Antibody variants against a DUF4160 domain protein

A lysine in a loop between two strands, reached by both antibody chains, marked this site on the DUF4160 domain-containing protein from Cytophagaceae. All structures and mutation effects here came from computational prediction, not measurement.

Target: MPTIFRKQGWRVFFYSNEGNEQMHIHAIKGETEVKYWISQKLNMISYANSFNLKPMQQREIEELLIEQLPRIIKTWNNYFNFYQ

Starting Fv: VH: EVQLVESGAEVKKPGASVKVSCKASGYISKDSLAHWVRQAPGQRLEWMGWIMPRSEYKKYSQKFQDRVTITRDTSASTAYMELSSLRSEDTAIYYCARVQPPPKKDGGTDNMTLDIYWGQGTLVTVSS VL: QSALTQPASVSGSPGQSITISCTGTSSGVGSASHISWFQQHPGKAPKLMLYDSSFRLSGVSSRFSGSKSGNTASLTISGLQAEDEADYYCSSYFSHGLYVFGGGTKLTVL

Backbone model:
């Protein structure tokens, strides 16, 4: 489970066996879990699903994902595609 | 199929405000992100901002941040862009563009790519 | 403040290849990284053609290709056709969820 970054109590990562799936991330903070799809085409995120996500936490994780979007895309591509 | 219908053309005087609406019809995702982009006649496209559907997290272009407000209704079927303190250089076509996940049917990963849908554009004319 | 710079116009004859450049700055905002290309015919909304400098969307002709070198992205249209006459915009994403368009290039097919 490669970690992309840790910030504000969130751990943002992906599973090493999901490289053939559409680009996405998982994020965990305490009992909260969330998944977002990542659009490289549009440079944007899209909510997929969650467990125990509160409204303020959703704003918080979305801000972090937007701020780190180039890093997320680069880390995914470097891991699965070797500088595609 | 998603279609975006924007509100009708408007004529405004300098100093007024305008509010353009953009309503999605057909299949509507509650996760539909909305962008606003404008184009003055014969001029380049200018990105104005976007709004996240659920959280209402927003970003604005630095050029417009003091005068633009992007909102949505509670159903997220309609997005709004309001531009205040209008000037003659604000004469432009205002496009909405909505970013939406594919319809949830089979739920396959290939169907999770975001798509972009454009409105027809709204002409706003600012004249003294 | 940094903008993406495009030539104001380019022209070509049917069957020729033409290239439209898009030059950004070397710093984050307005860089040429993650360049997308849009085609816009008169009176129509823009259409996304390429993303991430070189990736074509499904249904876009292989006559359209993209490349990037340093801070310059290029759109090349081979086998030029009359229907290719349009305005072409590059756009860039930069951090913090912000976007910018280039000044646009009018392509005339003579």
């Amino acid at each position: 489970m490669p970690t992309i970054f840790r910030k504000q109590g969130w751990r943002v990562f992906f599973y090493s066996n999901e490289g053939n799936e559409q680009m996405h991330i998982h994020a965990i903070k305490g009992e909260t879990e969330v998944k977002y799809w990542i659009s490289q085409k549009l440079n944007m995120i899209s909510y997929a699903n969650s467990f125990n996500l509160k409204p303020m936490q959703q704003r918080e994780i979305e801000e972090l994902l937007i701020e780190q979007l180039p890093r997320i895309i680069k880390t995914w591509n470097n891991y699965f595609n070797f500088y595609q | 199929e998603v279609q975006l219908v924007e509100s009708g053309a408007e004529v405004k005087k300098p100093g007024a405000s305008v509010k353009v609406s953009c309503k999605a019809s057909g299949y509507i995702s509650k996760d539909s992100l909305a962008h606003w982009v404008r184009q003055a006649p014969g001029q380049r496209l200018e990105w104005m901002g976007w709004i996240m559907p659920r959280s209402e997290y927003k970003k604005y272009s630095q050029k417009f941040q003091d005068r633009v407000t992007i909102t949505r209704d509670t159903s997220a079927s309609t997005a709004y862009m309001e531009l205040s303190s209008l000037r003659s250089e604000d004469t432009a076509i205002y496009y909405c563009a909505r970013v939406q996940p594919p319809p949830k049917k089979d739920g396959g990963t290939d169907n999770m790519t975001l798509d972009i849908y454009w409105g027809q554009g709204t002409l706003v004319t600012v004249s003294s | 403040q940094s903008a993406l710079t495009q030539p104001a116009s380019v022209s070509g004859s049917p069957g020729q290849s033409i290239t439209i450049s898009c030059t950004g700055t070397s710093s984050g905002v307005g860089s040429a990284s993650h360049i997308s290309w849009f085609q816009q015919h008169p009176g129509k909304a823009p259409k996304l053609m390429l993303y991430d400098s070189s990736f074509r969307l499904s249904g876009v002709s292989s006559r359209f290709s993209g490349s990037k070198s340093g801070n310059t992205a290029s759109l090349t249209i081979s086998g030029l056709q009359a229907e290719d006459e349009a305005d072409y915009y590059c756009s860039s994403y930069f951090s913090h969820g912000l976007y910018v368009f280039g000044g646009g290039t009018k392509l005339t097919v003579l």

Numbering runs sequentially along each chain. Antibody residues are labelled heavy or light, and all others are the target's. Initially, heavy CDR-H3 and the light chain surrounded the loop carrying K41 and L42, while heavy CDR-H2 spanned strand residue M44 and the helix bearing E62 and I66.

1. The heavy chain took D to N at position 31 (CDR-H1), which grazed Y47, and I to L at position 116 (CDR-H3), which packed on L42. Computed binding rose sharply, making this the running best. Heavy N31 found no lasting contact and heavy L116 still met L42, so the contacts left the gain unexplained.

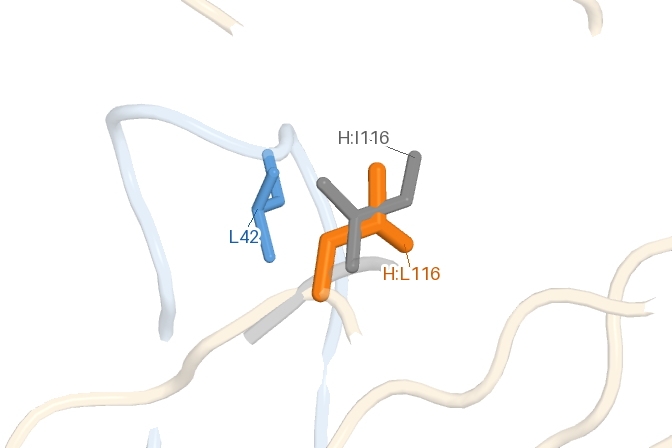
Heavy I to L at position 116 beside L42, with the old side chain gray, the new one orange and target residues blue. Here and below, any dashes link polar atoms that lie close in one sampled model; the description keeps to bonds found in a majority of the models.

2. Heavy L to E at position 114 replaced a residue lying against W37, S39 and S46. Light Y to Q at position 99 (CDR-L3) replaced one covering M44 and hydrogen-bonding to the L42 and N43 backbone. The variant ranked worse. Heavy E114 hydrogen-bonded to S39, but light Q99 only brushed the target, and heavy D115 lost its salt bridge to K41. Reduced nonpolar packing may have contributed.

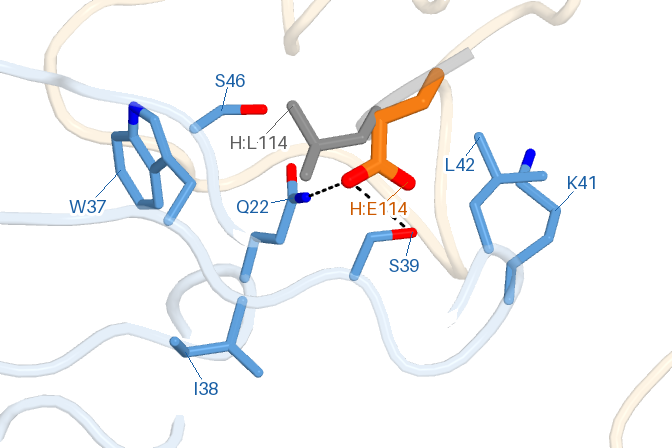
Heavy L to E at position 114, near W37, S39, K41 and S46.

3. Heavy R to I at position 54 (CDR-H2), against Y47 and Q58, came with heavy D to E at position 110, which had no steady contact, and light Y to R at position 99, over M44. Predicted affinity was lower. Heavy I54 kept the same partners. Light R99 preserved the backbone hydrogen bonds but left M44, suggesting that the ring's packing mattered too.

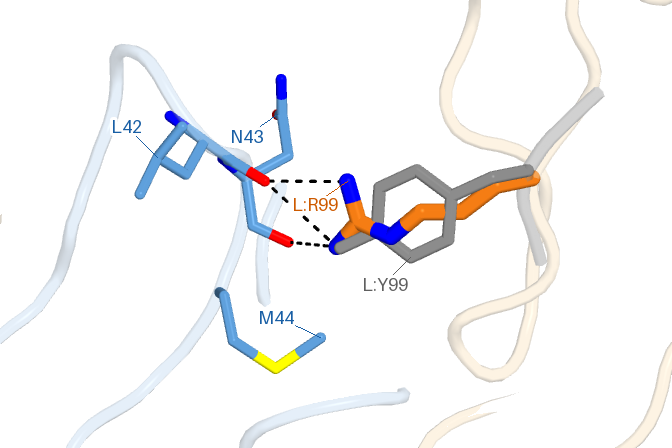
Light Y to R at position 99, with L42, N43 and M44.

4. Heavy Y to G at position 57 (CDR-H2) removed a ring lying along R59, E62, E63 and I66. The light chain took Y to W at framework position 51, against Q40 and K41, and Y to F at position 99, the L42 and N43 backbone partner. The predicted loss was large, with no reliable placement of the antibody. Losing the helix contact and the light Y99 hydroxyl could both have hurt.

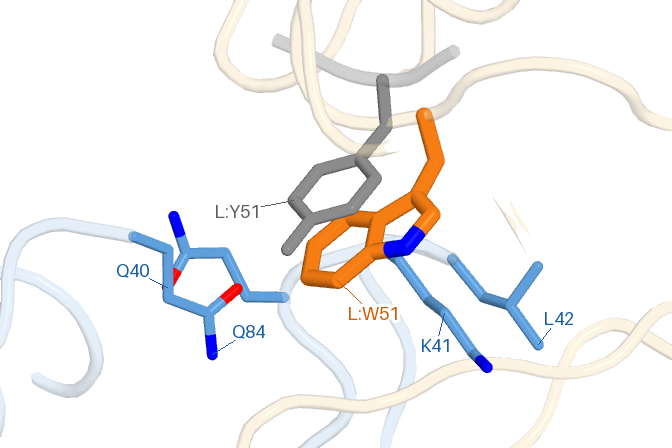
Light Y to W at position 51, overlaid on the earlier pose near Q40, K41 and L42.

5. Heavy Y to D at position 57, on the helix, joined two mutations at glancing contacts: heavy P to A at position 101, by S46, and light H to S at position 96, by I66 and E67. Computed binding fell steeply and the pose became uncertain. An aspartate would probably be repelled by E62 and E63.

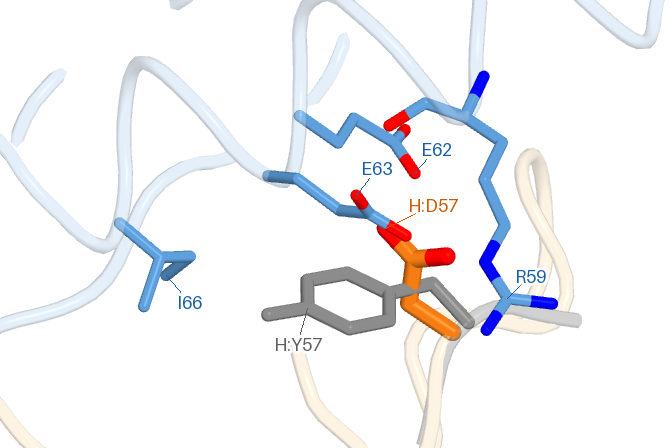
Heavy Y to D at position 57, overlaid on the earlier pose with R59, E62, E63 and I66.

6. The light chain took L to E at position 57 (CDR-L2), which rested on K41, and H to A at position 96, which skimmed I66 and E67. The pair was predicted to be advantageous and became the running best. Light E57 kept the packing and added a salt bridge to K41, while light A96 settled against I66. Charge pairing was the likelier cause, though neither mutation was tested alone.

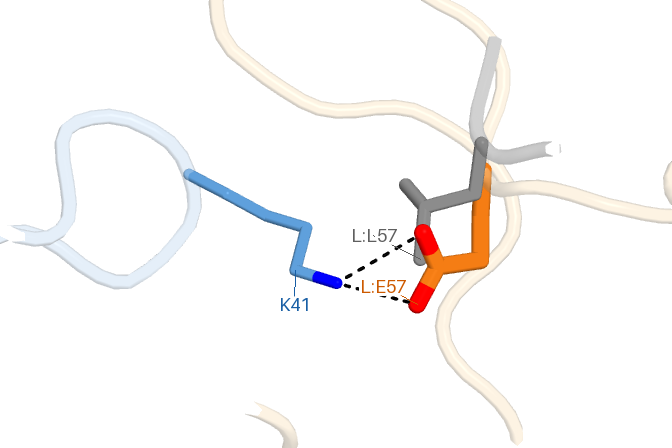
Light L to E at position 57, beside K41.

7. Heavy N to L at position 31 replaced a residue that by now packed on Y47 and hydrogen-bonded to its backbone. Heavy D to M at position 115 replaced a salt-bridge partner of K41. This ranked far worse, and no convincing complex emerged. Presumably neither nonpolar side chain could supply the lost polar interaction.

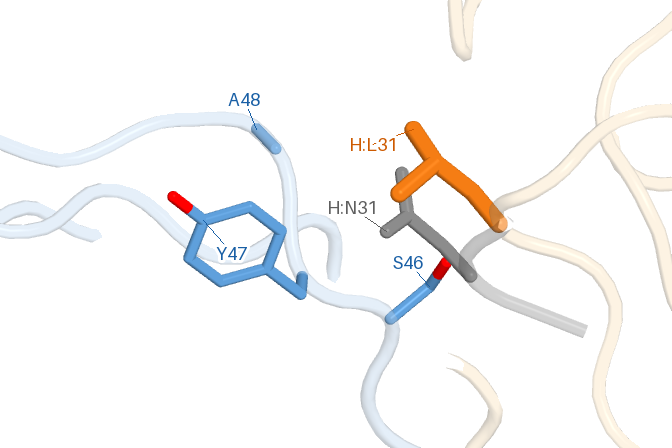
Heavy N to L at position 31, near S46, Y47 and A48.

8. Heavy S to T at position 55 altered a residue touching R59 and hydrogen-bonding to E62. With it came heavy Y to K at position 57, on the helix, and light A to L at position 96, on I66. Predicted affinity was much lower and the binding mode unresolved. Lysine complements glutamates in charge, but perhaps could not replace the ring's broad surface.

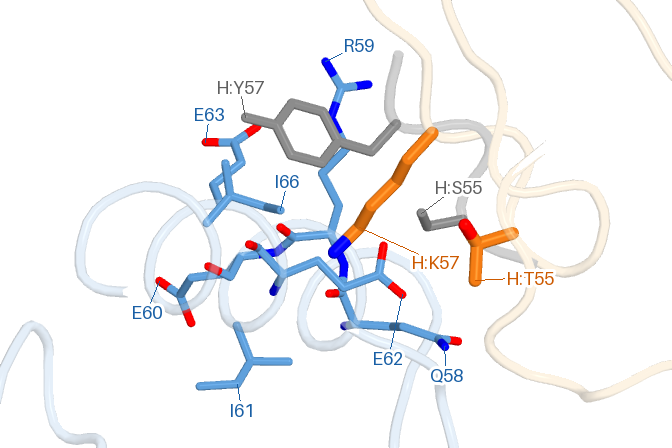
Heavy Y to K at position 57 and S to T at position 55, overlaid on the earlier pose near R59, E62, E63 and I66.

9. Two tyrosines changed: heavy Y to F at position 57, on the helix, and light Y to N at position 99, over L42, N43 and M44. Computed binding went down. Heavy F57 held E62 and E63 but released R59 and I66, and light N99 made no stable contact, probably being too short.

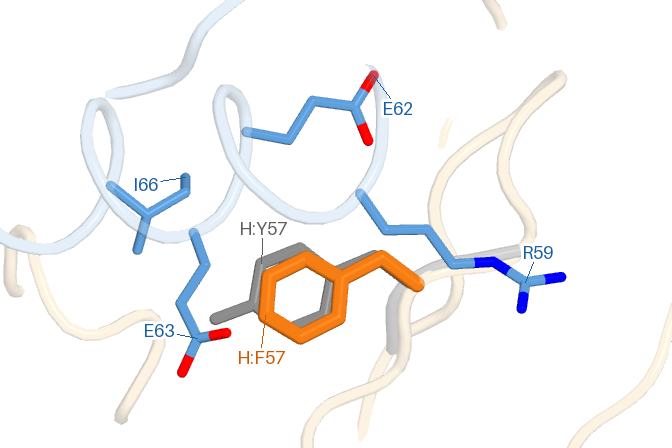
Heavy Y to F at position 57, with R59, E62, E63 and I66.

10. Heavy Y to H at position 57, along the helix, was paired with light E to W at position 57, the K41 partner. A large predicted loss followed. Heavy H57 hydrogen-bonded to E63 but missed R59 and I66. Light W57 lay on K41 and L42, while the salt bridges from light position 57 and heavy D115 both vanished. Leaving K41 unpaired was probably costly.

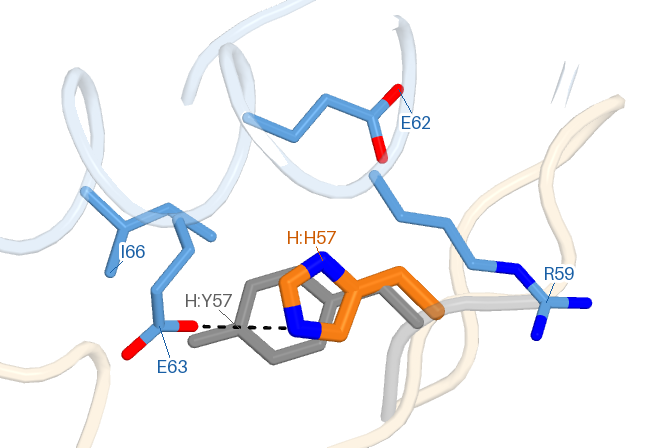
Heavy Y to H at position 57, with R59, E62, E63 and I66.

11. This variant combined heavy N to V at position 31, on Y47, heavy S to T at position 55, by R59 and E62, and light Y to Q at position 93 (CDR-L3), on N43. It ranked much worse. Heavy V31 lost the Y47 backbone hydrogen bond, heavy T55 kept its bond to E62, and light Q93 gained hydrogen bonds to N43. These evidently did not compensate, perhaps because aromatic bulk had gone.

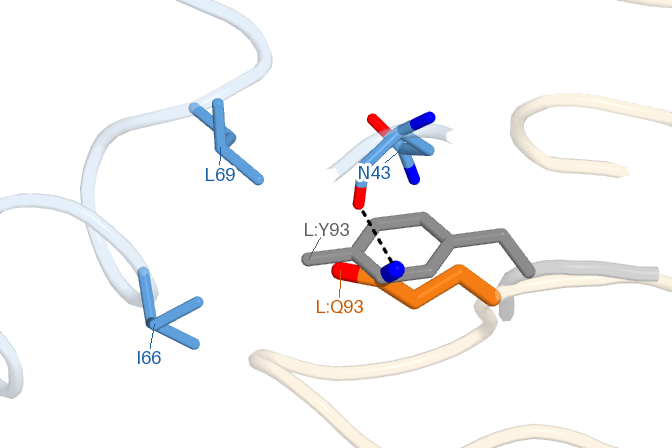
Light Y to Q at position 93, near N43, I66 and L69.

12. Heavy M to H at position 52 (CDR-H2), against I45, E62 and I66, accompanied heavy Y to K at position 57, on the helix, and light H to T at position 34 (CDR-L1), which grazed N43. The set was predicted to be severely damaging, leaving no trustworthy pose. A polar histidine may have suited the isoleucines poorly, although the tyrosine was also missing.

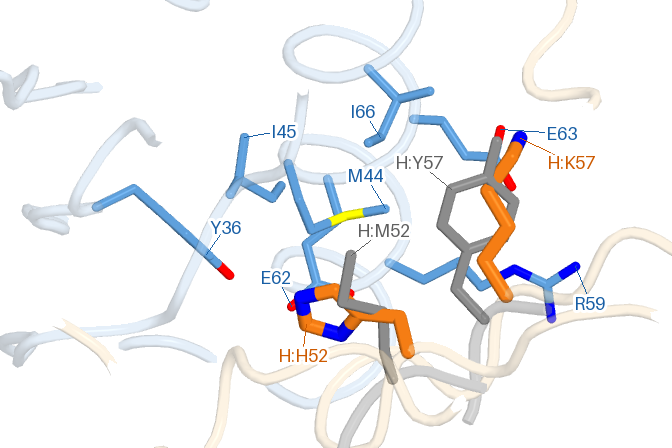
Heavy Y to K at position 57 and M to H at position 52, overlaid on the earlier pose near I45, E62 and I66.

13. Heavy Y to W at position 57, on the helix, came with light S to D at position 36, just reaching K41, and light Y to N at position 51, packed against it. Computed binding dropped a long way. Heavy W57 retained the helix contacts, but heavy D115 and light E57 both lost their salt bridges to K41, and light D36 formed none. That pointed to disruption around the lysine.

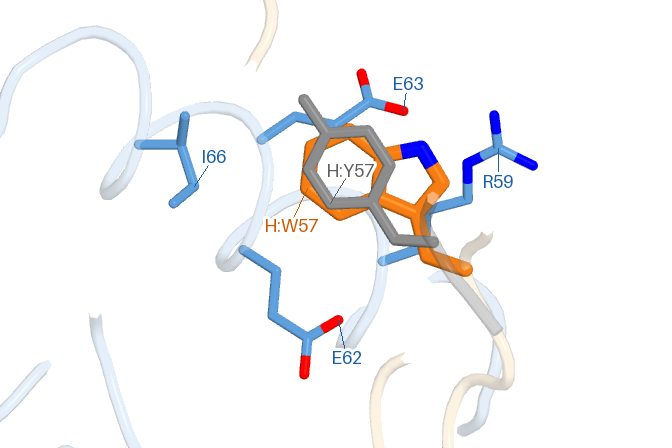
Heavy Y to W at position 57, with R59, E62, E63 and I66.

14. The heavy chain took N to Y at position 31, on Y47, R to L at position 54, on Y47 and Q58, and S to V at position 55, on R59 and E62. Predicted affinity was far lower, and the antibody could not be placed with confidence. Losing the hydrogen bonds to E62 and the Y47 backbone was a plausible cause.

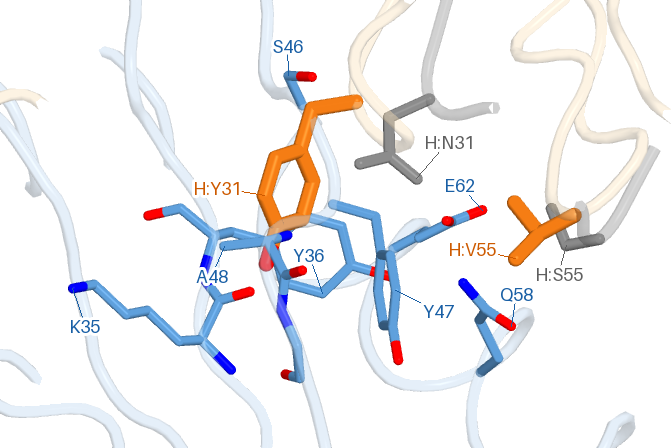
Heavy N to Y at position 31 and S to V at position 55, overlaid on the earlier pose near Y47, Q58 and E62.

15. Heavy S to Y at position 55 and Y to R at position 57 changed neighbouring contacts with R59 and E62. The predicted loss was severe and the pose indeterminate. Tyrosine may have crowded the serine's niche, while arginine brought positive charge near R59.

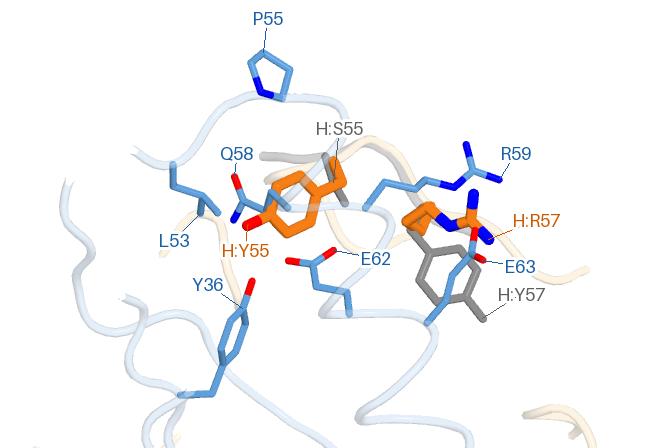
Heavy Y to R at position 57 and S to Y at position 55, overlaid on the earlier pose near R59, E62 and E63.

16. Heavy L to G at position 33 (CDR-H1), on M44, joined heavy L to D at position 114, on S39 and S46, and light A to H at position 96, on I66. Computed binding went up, giving a new running best. Heavy G33 scarcely met M44, but heavy H35 now packed on L42 and M44 and hydrogen-bonded to the L42 backbone, perhaps using the vacated room. Heavy D114 lay against S39 and K41 and hydrogen-bonded to the Q40 and K41 backbone. Light H96 only brushed I66. Since glutamate at heavy 114 had accompanied a loss, either aspartate's shorter reach or the companion mutations presumably made the difference.

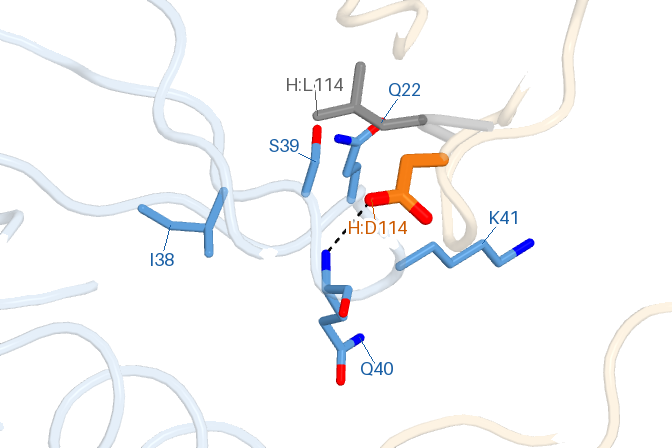
Heavy L to D at position 114 near S39, Q40 and K41, with the old binder overlaid on the new pose.

That variant was the overall best, ranking far above the start with a confidently predicted interface. It carried heavy N31, G33, D114 and L116 and light E57, with light H96 restored.

Final Fv: VH: EVQLVESGAEVKKPGASVKVSCKASGYISKNSGAHWVRQAPGQRLEWMGWIMPRSEYKKYSQKFQDRVTITRDTSASTAYMELSSLRSEDTAIYYCARVQPPPKKDGGTDNMTDDLYWGQGTLVTVSS VL: QSALTQPASVSGSPGQSITISCTGTSSGVGSASHISWFQQHPGKAPKLMLYDSSFRESGVSSRFSGSKSGNTASLTISGLQAEDEADYYCSSYFSHGLYVFGGGTKLTVL

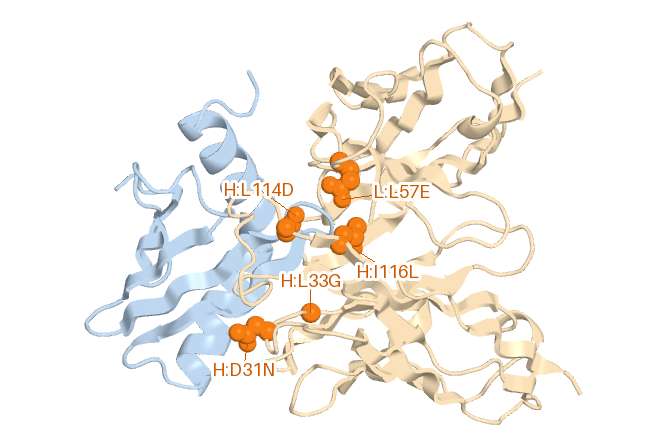
The final complex, with the target pale blue, the binder pale orange and side chains differing from the start as orange spheres.

The predictions favored enclosing the K41 loop, with acids at light 57 and heavy 114, light Y51 against the lysine, and heavy H35, V99 and L116 around L42. Heavy D115 no longer showed its salt bridge in the final model, so that particular pairing may be dispensable. Along the strand, they favored heavy W50 on M44, M52 on I45, a small residue at heavy 33 and asparagine at heavy 31 for the Y47 backbone. The E62 helix suited a small hydroxyl at heavy 55 and tyrosine at heavy 57. Light Y93 and Y99 supplied aromatic packing on N43 and L42 respectively, while light H34, D52 and F55 reached the surface around P70, N77 and Y83.

Every variant that replaced heavy Y57 or light Y99, put a hydrophobic residue at heavy 31 or left K41 without a nearby acid's salt bridge and backbone pairing is a pattern to be wary of: the predictions disfavored losing those rings and polar contacts. Because mutations always came in groups, these preferences remain inferences about individual positions.